A binder for this site on the BolA family transcriptional regulator from Alphaproteobacteria faces a mixed chemical surface. Aliphatic and aromatic side chains lie among arginines, histidines and an aspartate, beside a strand with accessible backbone groups, so covering the nonpolar parts also means accommodating their polar neighbours.

Target sequence: MSVQEQIEAKLRAALSPELLEVENQSHLHAGHAGSPNSGESHFRVTLKVEALNGLSRVERYRKVHAILQAELDGPVHALSLNFVTD

Starting minibinder sequence: QSKLDYKGSPLLAFLKPFLEREYRKLKAGMGLNANTAIAIVENVVEFIEKDIKTDDDRKGLKIAKKYAKKLKADKKNYKKIFIEFFKDFGVIQ

The 93-residue binder met the target through its first two helices and the loop between them. All structures were modelled, and every effect on binding described here came from a computed interface score rather than a measurement. Each mutant was made from, and compared with, the current lead.

## Mutant 1: D51Q

D51Q produced a large predicted loss. Binder D51, in the loop after helix 2, had only grazed target R57, and the mutant could not be placed confidently. Removing a negative charge near that arginine may have mattered, but so faint a contact did not explain the size of the effect.

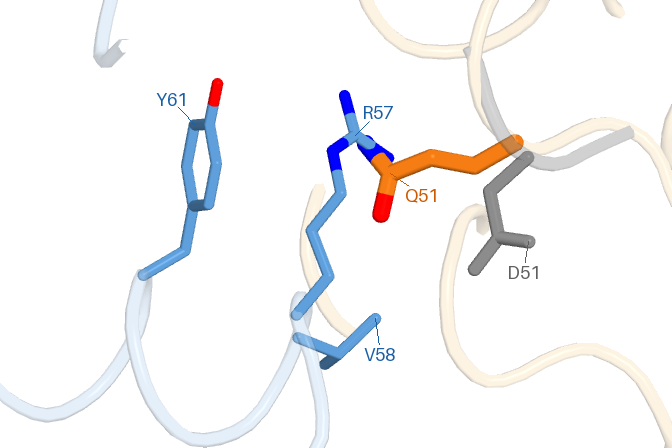
D51Q laid onto the earlier pose near target R57, V58 and Y61, with the old side chain gray, the new one orange and target residues blue. Only one of the repeated predictions is pictured each time, with dashes for its possible hydrogen bonds; some don't hold up in repeat predictions, and the text doesn't count them.

## Mutant 2: F47E

F47E was inferior by the score. In helix 2, binder F47 had rested against target R57 and Y61. Glutamate kept contact with both, adding a salt bridge to the arginine and a hydrogen bond to the tyrosine. These polar gains apparently did not compensate for losing the aromatic ring.

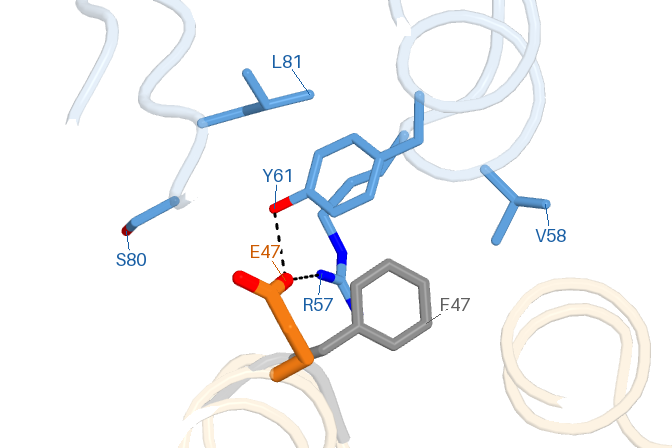
F47E beside target R57, V58, Y61 and L81.

## Mutant 3: A13Q and L32I

Together, A13Q and L32I gave a predicted gain, and both were carried forward. Binder position 13, in helix 1, remained in marginal contact with target R62, while the loop isoleucine lay against target H77 as leucine had. The contacts offered no clear explanation, and neither edit was tested alone.

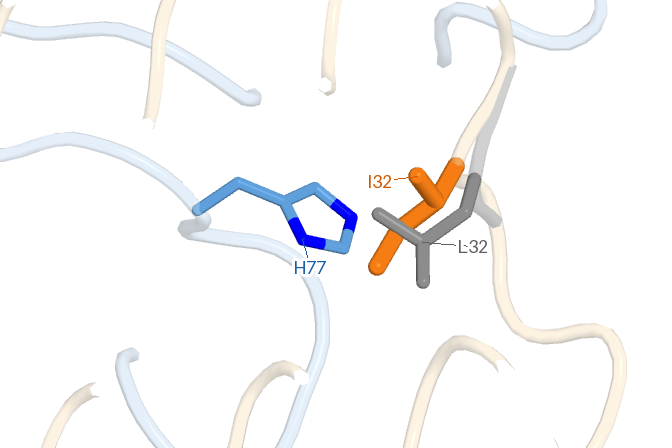
L32I beside target H77.

## Mutant 4: T36V

The T36V mutant was predicted to bind more tightly and became the current lead. In helix 2, threonine had contacted target H42 and H77; valine retained only H77, and binder N43 gained a hydrogen bond to the target L79 backbone. Exchanging a hydroxyl for a methyl may have let the helix settle better along the strand.

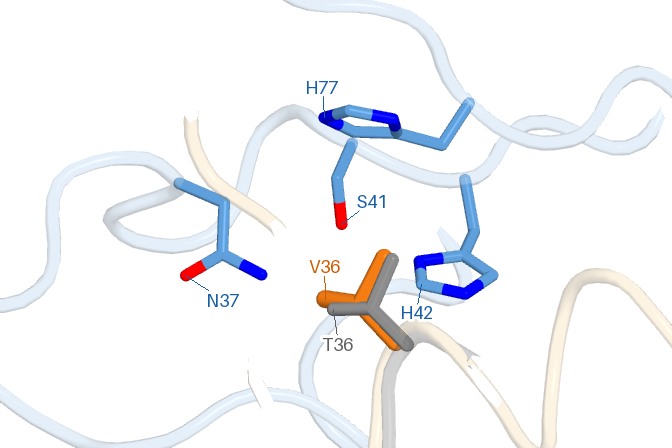
T36V among target N37, S41, H42 and H77.

## Mutant 5: E46D

E46D made a poorer predicted binder. From helix 2, binder E46 had formed a salt bridge with target R44 and a hydrogen bond with target S80. Aspartate lost both and merely brushed target R57. Since the charge was unchanged, shorter reach was the likely cause.

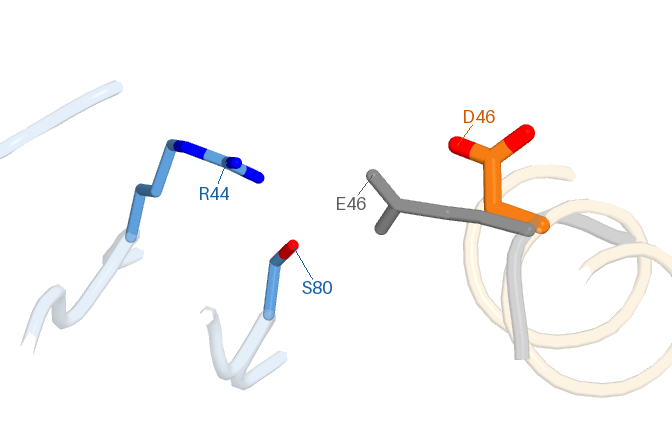
E46D with target R44 and S80.

## Mutant 6: R21P and A39G

The combination of R21P and A39G was predicted to be severely damaging. Binder R21 had paired with target D73 and hydrogen-bonded to the target L72 backbone, while binder A39 had leaned on target H29. Both replacements made only faint contact. Proline can distort a helix and glycine can loosen one, so either binding helix could have suffered.

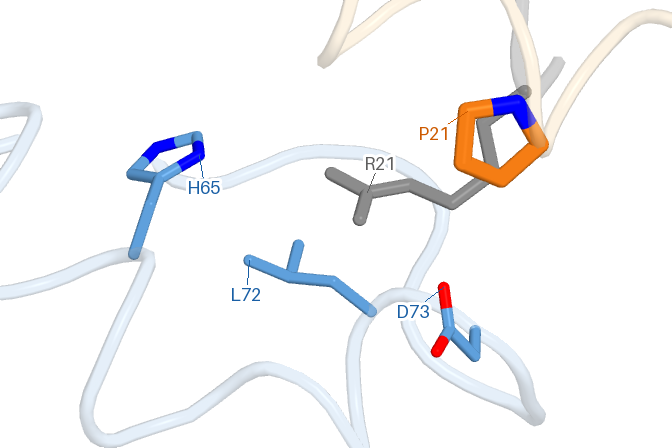
R21P near target H65, L72 and D73.

## Mutant 7: F14E

With F14E, the design was predicted to bind far more weakly. Binder F14 had projected from helix 1 onto target V58, Y61, R62 and H65, and no reliable complex emerged for the mutant. Glutamate presumably could not replace the ring's broad nonpolar contact and would be costly to bury, even near an arginine.

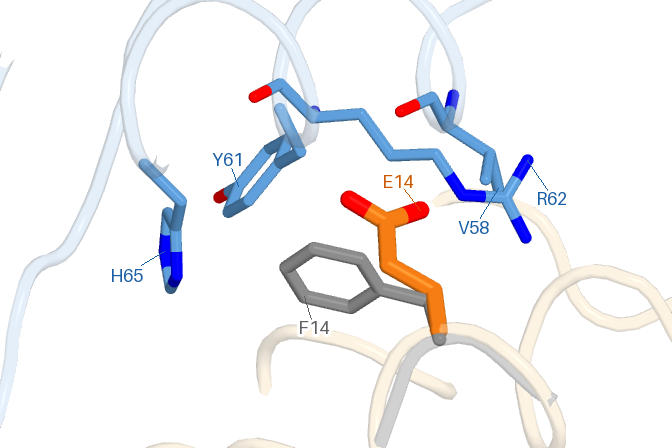
F14E laid onto the earlier pose, with target V58, Y61, R62 and H65.

## Mutant 8: P10L and M30R

P10L with M30R left predicted binding essentially unchanged, and neither was kept. In helix 1, leucine traded proline's packing against target V58 for glancing contacts with target V58 and R62. In the loop, arginine only skimmed target D73 and H77, as methionine had, and formed no salt bridge. Both positions seemed peripheral, although opposing effects could have cancelled.

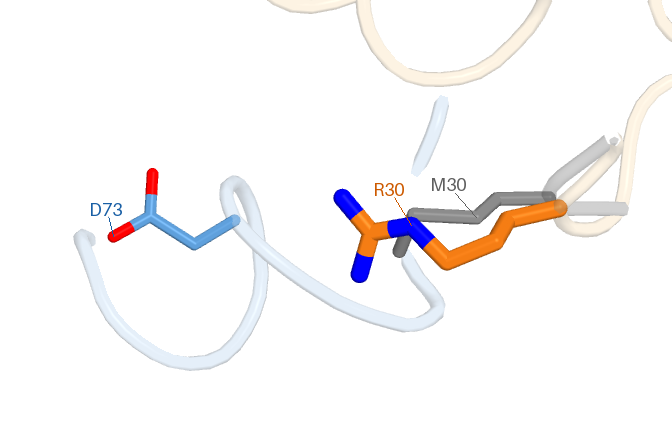
M30R near target D73.

## Mutant 9: E22D

E22D was far inferior by the score. Binder E22, in helix 1, had both packed against and hydrogen-bonded to target H77. The mutant's placement was too uncertain to assign contacts, but a side chain shorter by one methylene may have left the carboxylate out of the histidine's reach.

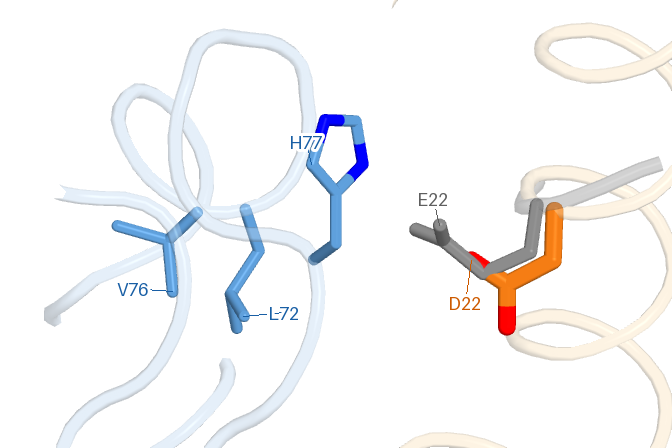
E22D with target L72, V76 and H77.

## Mutant 10: N43Q

A large predicted loss followed N43Q. In helix 2, asparagine had sat against target A78 and hydrogen-bonded to the target L79 backbone; glutamine scarcely engaged either. Binder E46 also lost its bonds to target R44 and S80. The longer amide probably disturbed the fit along the strand, outweighing new bonds from binder M30 and D51 to target H77 and R57, respectively.

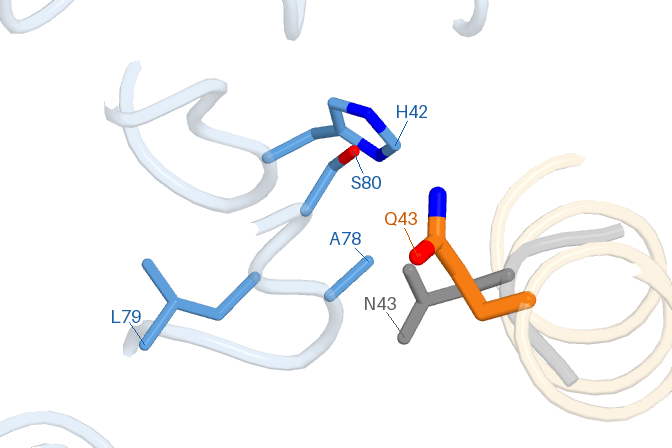
N43Q beside target H42, A78, L79 and S80.

## Mutant 11: R21Q

R21Q was predicted to be tolerated, with no real change, and was not adopted. Glutamine gave up the salt bridge to target D73 and the hydrogen bond to the target L72 backbone, suggesting that these contributed little net benefit. The loss in mutant 6 therefore more plausibly arose from proline itself, from A39G, or from both.

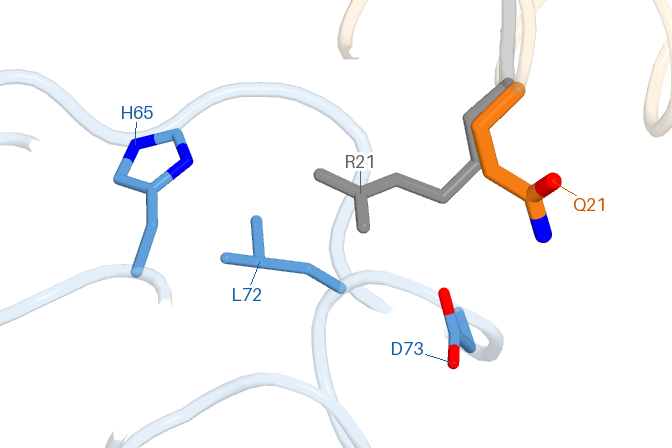
R21Q near target H65, L72 and D73.

## Mutant 12: N35Y and A39Y

The mutant carrying N35Y and A39Y was predicted to bind more weakly. Binder position 35 exchanged its packing and hydrogen bond at target H29 for contact with target H32. Binder Y39 stayed against target H29 and added packing and a hydrogen bond with target H42. Two large rings on helix 2 may have fitted awkwardly, but their separate effects were unresolved.

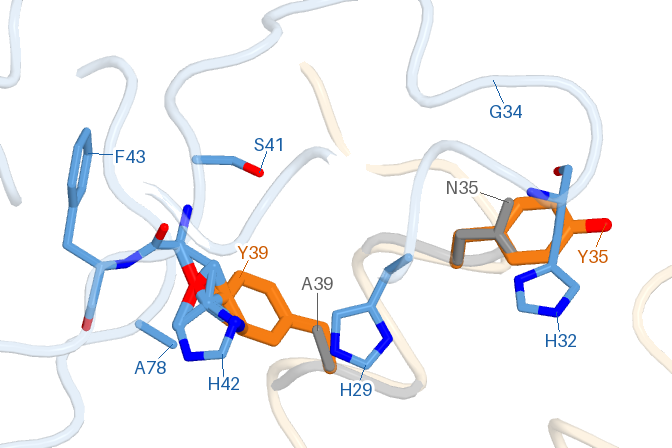
N35Y and A39Y among target H29, H32, H42 and neighbouring residues.

## Mutant 13: G31S

G31S was neutral by the score, so glycine stayed. In the current lead, this loop residue lay at the fringe of target H77, whereas serine hydrogen-bonded to that histidine through both backbone and side chain. The new bonds may only have repaid the cost of displacing water or adjusting the loop.

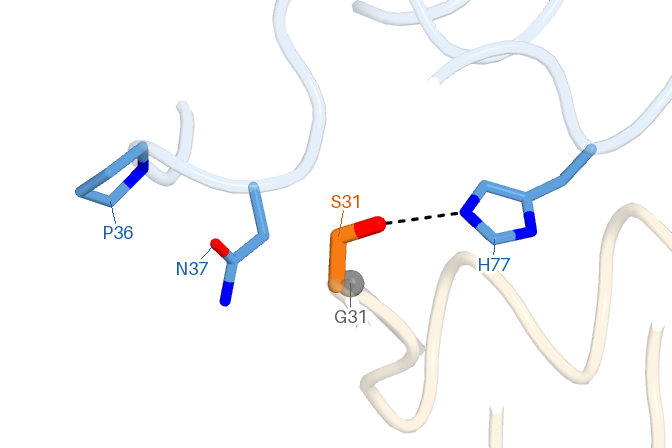
G31S with target P36, N37 and H77.

## Mutant 14: N43Y

N43Y yielded a much poorer predicted binder. Tyrosine preserved contact with target A78 and a hydrogen bond to the target L79 backbone. However, binder N35 lost its hold on target H29 and binder E46 its salt bridge to target R44, although binder D51 gained one to target R57. The ring's bulk seemed to shift helix 2 at the expense of other contacts.

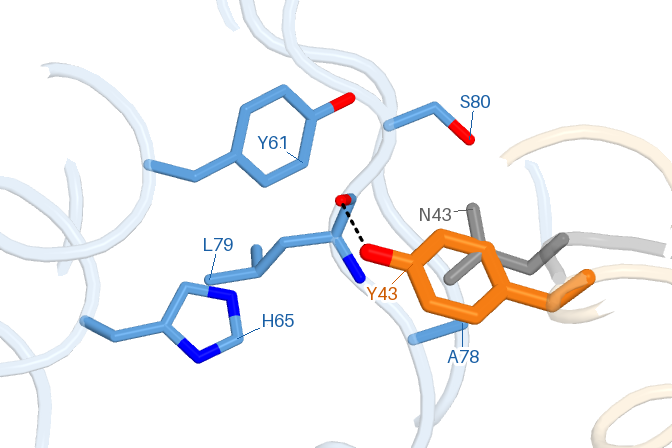
N43Y among target Y61, H65, A78, L79 and S80.

## Mutant 15: F47Y

F47Y was predicted to be advantageous and entered the current lead. Tyrosine relinquished phenylalanine's contacts with target R57 but still lay against target Y61, reached target L81, and hydrogen-bonded to target H65 and the target L79 backbone. Binder P10, L11 and E46 also gained contacts. Unlike glutamate, tyrosine added a polar group while retaining the ring, which probably suited this mixed surface.

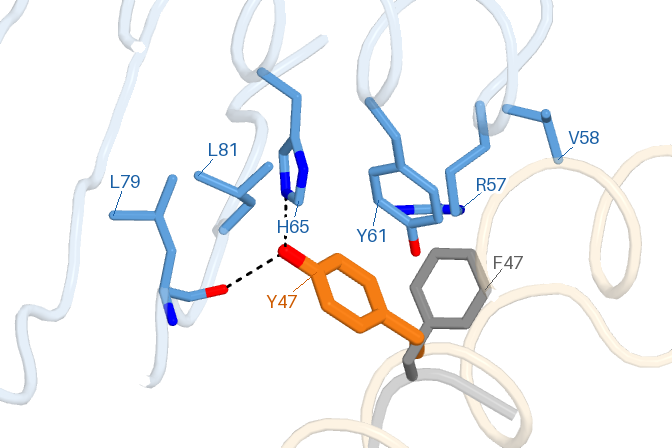
F47Y among target R57, Y61, H65, L79 and L81.

## Mutant 16: N43F

Predicted binding fell steeply with N43F. No dependable model of the complex was obtained. The phenylalanine side chain could not reproduce asparagine's hydrogen bond to the target L79 backbone, but tyrosine had kept such a bond and also fared badly. Excess size beside target A78 was thus the simplest inference for all three replacements.

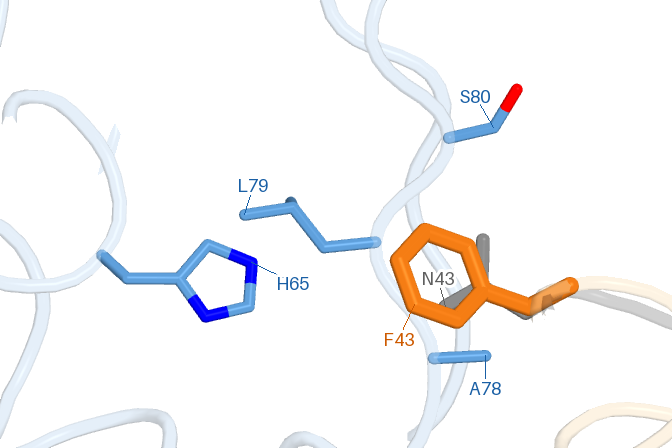
N43F laid onto the earlier pose, with target H65, A78, L79 and S80.

## Mutant 17: L11M

L11M brought neither a predicted gain nor a loss, and leucine was retained. Both side chains reached from helix 1 to target V58 and Y61, suggesting that either nonpolar shape sufficed. Added packing between binder N43 and target L79 brought no evident benefit.

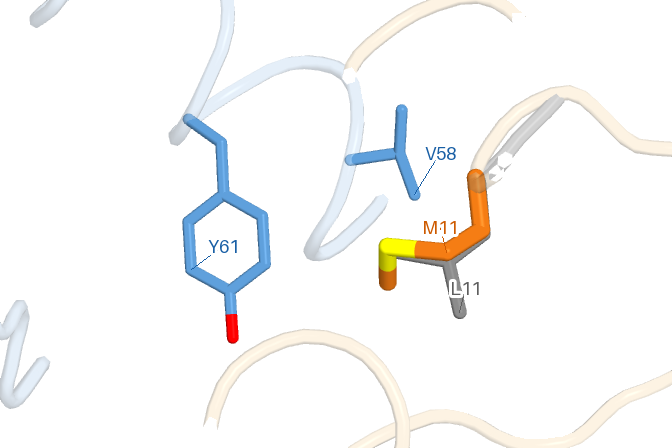
L11M beside target V58 and Y61.

## Final design and target preferences

The best design overall was mutant 15, which carried A13Q, L32I, T36V and F47Y. Its interface was modelled with confidence, and it was predicted to bind far more tightly than the start.

Final sequence: QSKLDYKGSPLLQFLKPFLEREYRKLKAGMGINANVAIAIVENVVEYIEKDIKTDDDRKGLKIAKKYAKKLKADKKNYKKIFIEFFKDFGVIQ

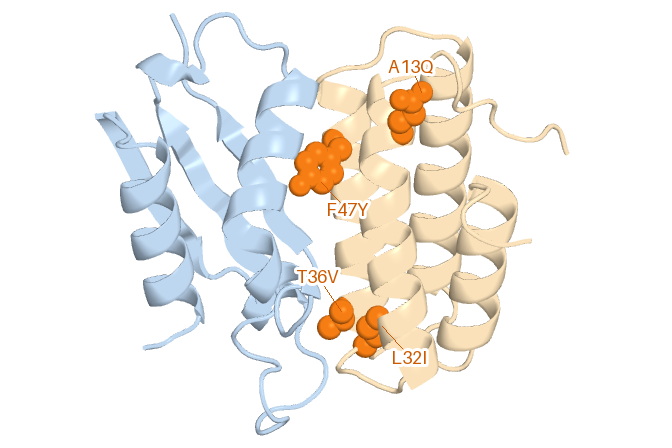
The final complex, with the target pale blue, the binder pale orange and side chains that differ from the start as orange spheres.

The predictions favored aromatic residues against the target helix bearing Y61 and H65: phenylalanine at binder position 14 and a hydrogen-bonding tyrosine at 47, supported by leucine or methionine at 11. Around target H77, they favored glutamate at binder position 22 amid nonpolar side chains, including valine at 36 and isoleucine at 32, the latter tested only alongside A13Q. Along the target strand from A78 to S80, they preferred a compact asparagine at binder position 43 and the reach of glutamate at 46. Near target R57, aspartate was preferred to glutamine at binder position 51.

The binder changes to avoid, by these predictions, were shortening the glutamate at 22 or 46, enlarging residue 43, and replacing the ring at 14 or 47 with an acid. Proline at 21 with glycine at 39 was also disfavored, as were paired tyrosines at 35 and 39. Polar bonds lost at 21 or added at 31 made little predicted difference, suggesting that side-chain size and placement mattered more here than the number of bonds formed.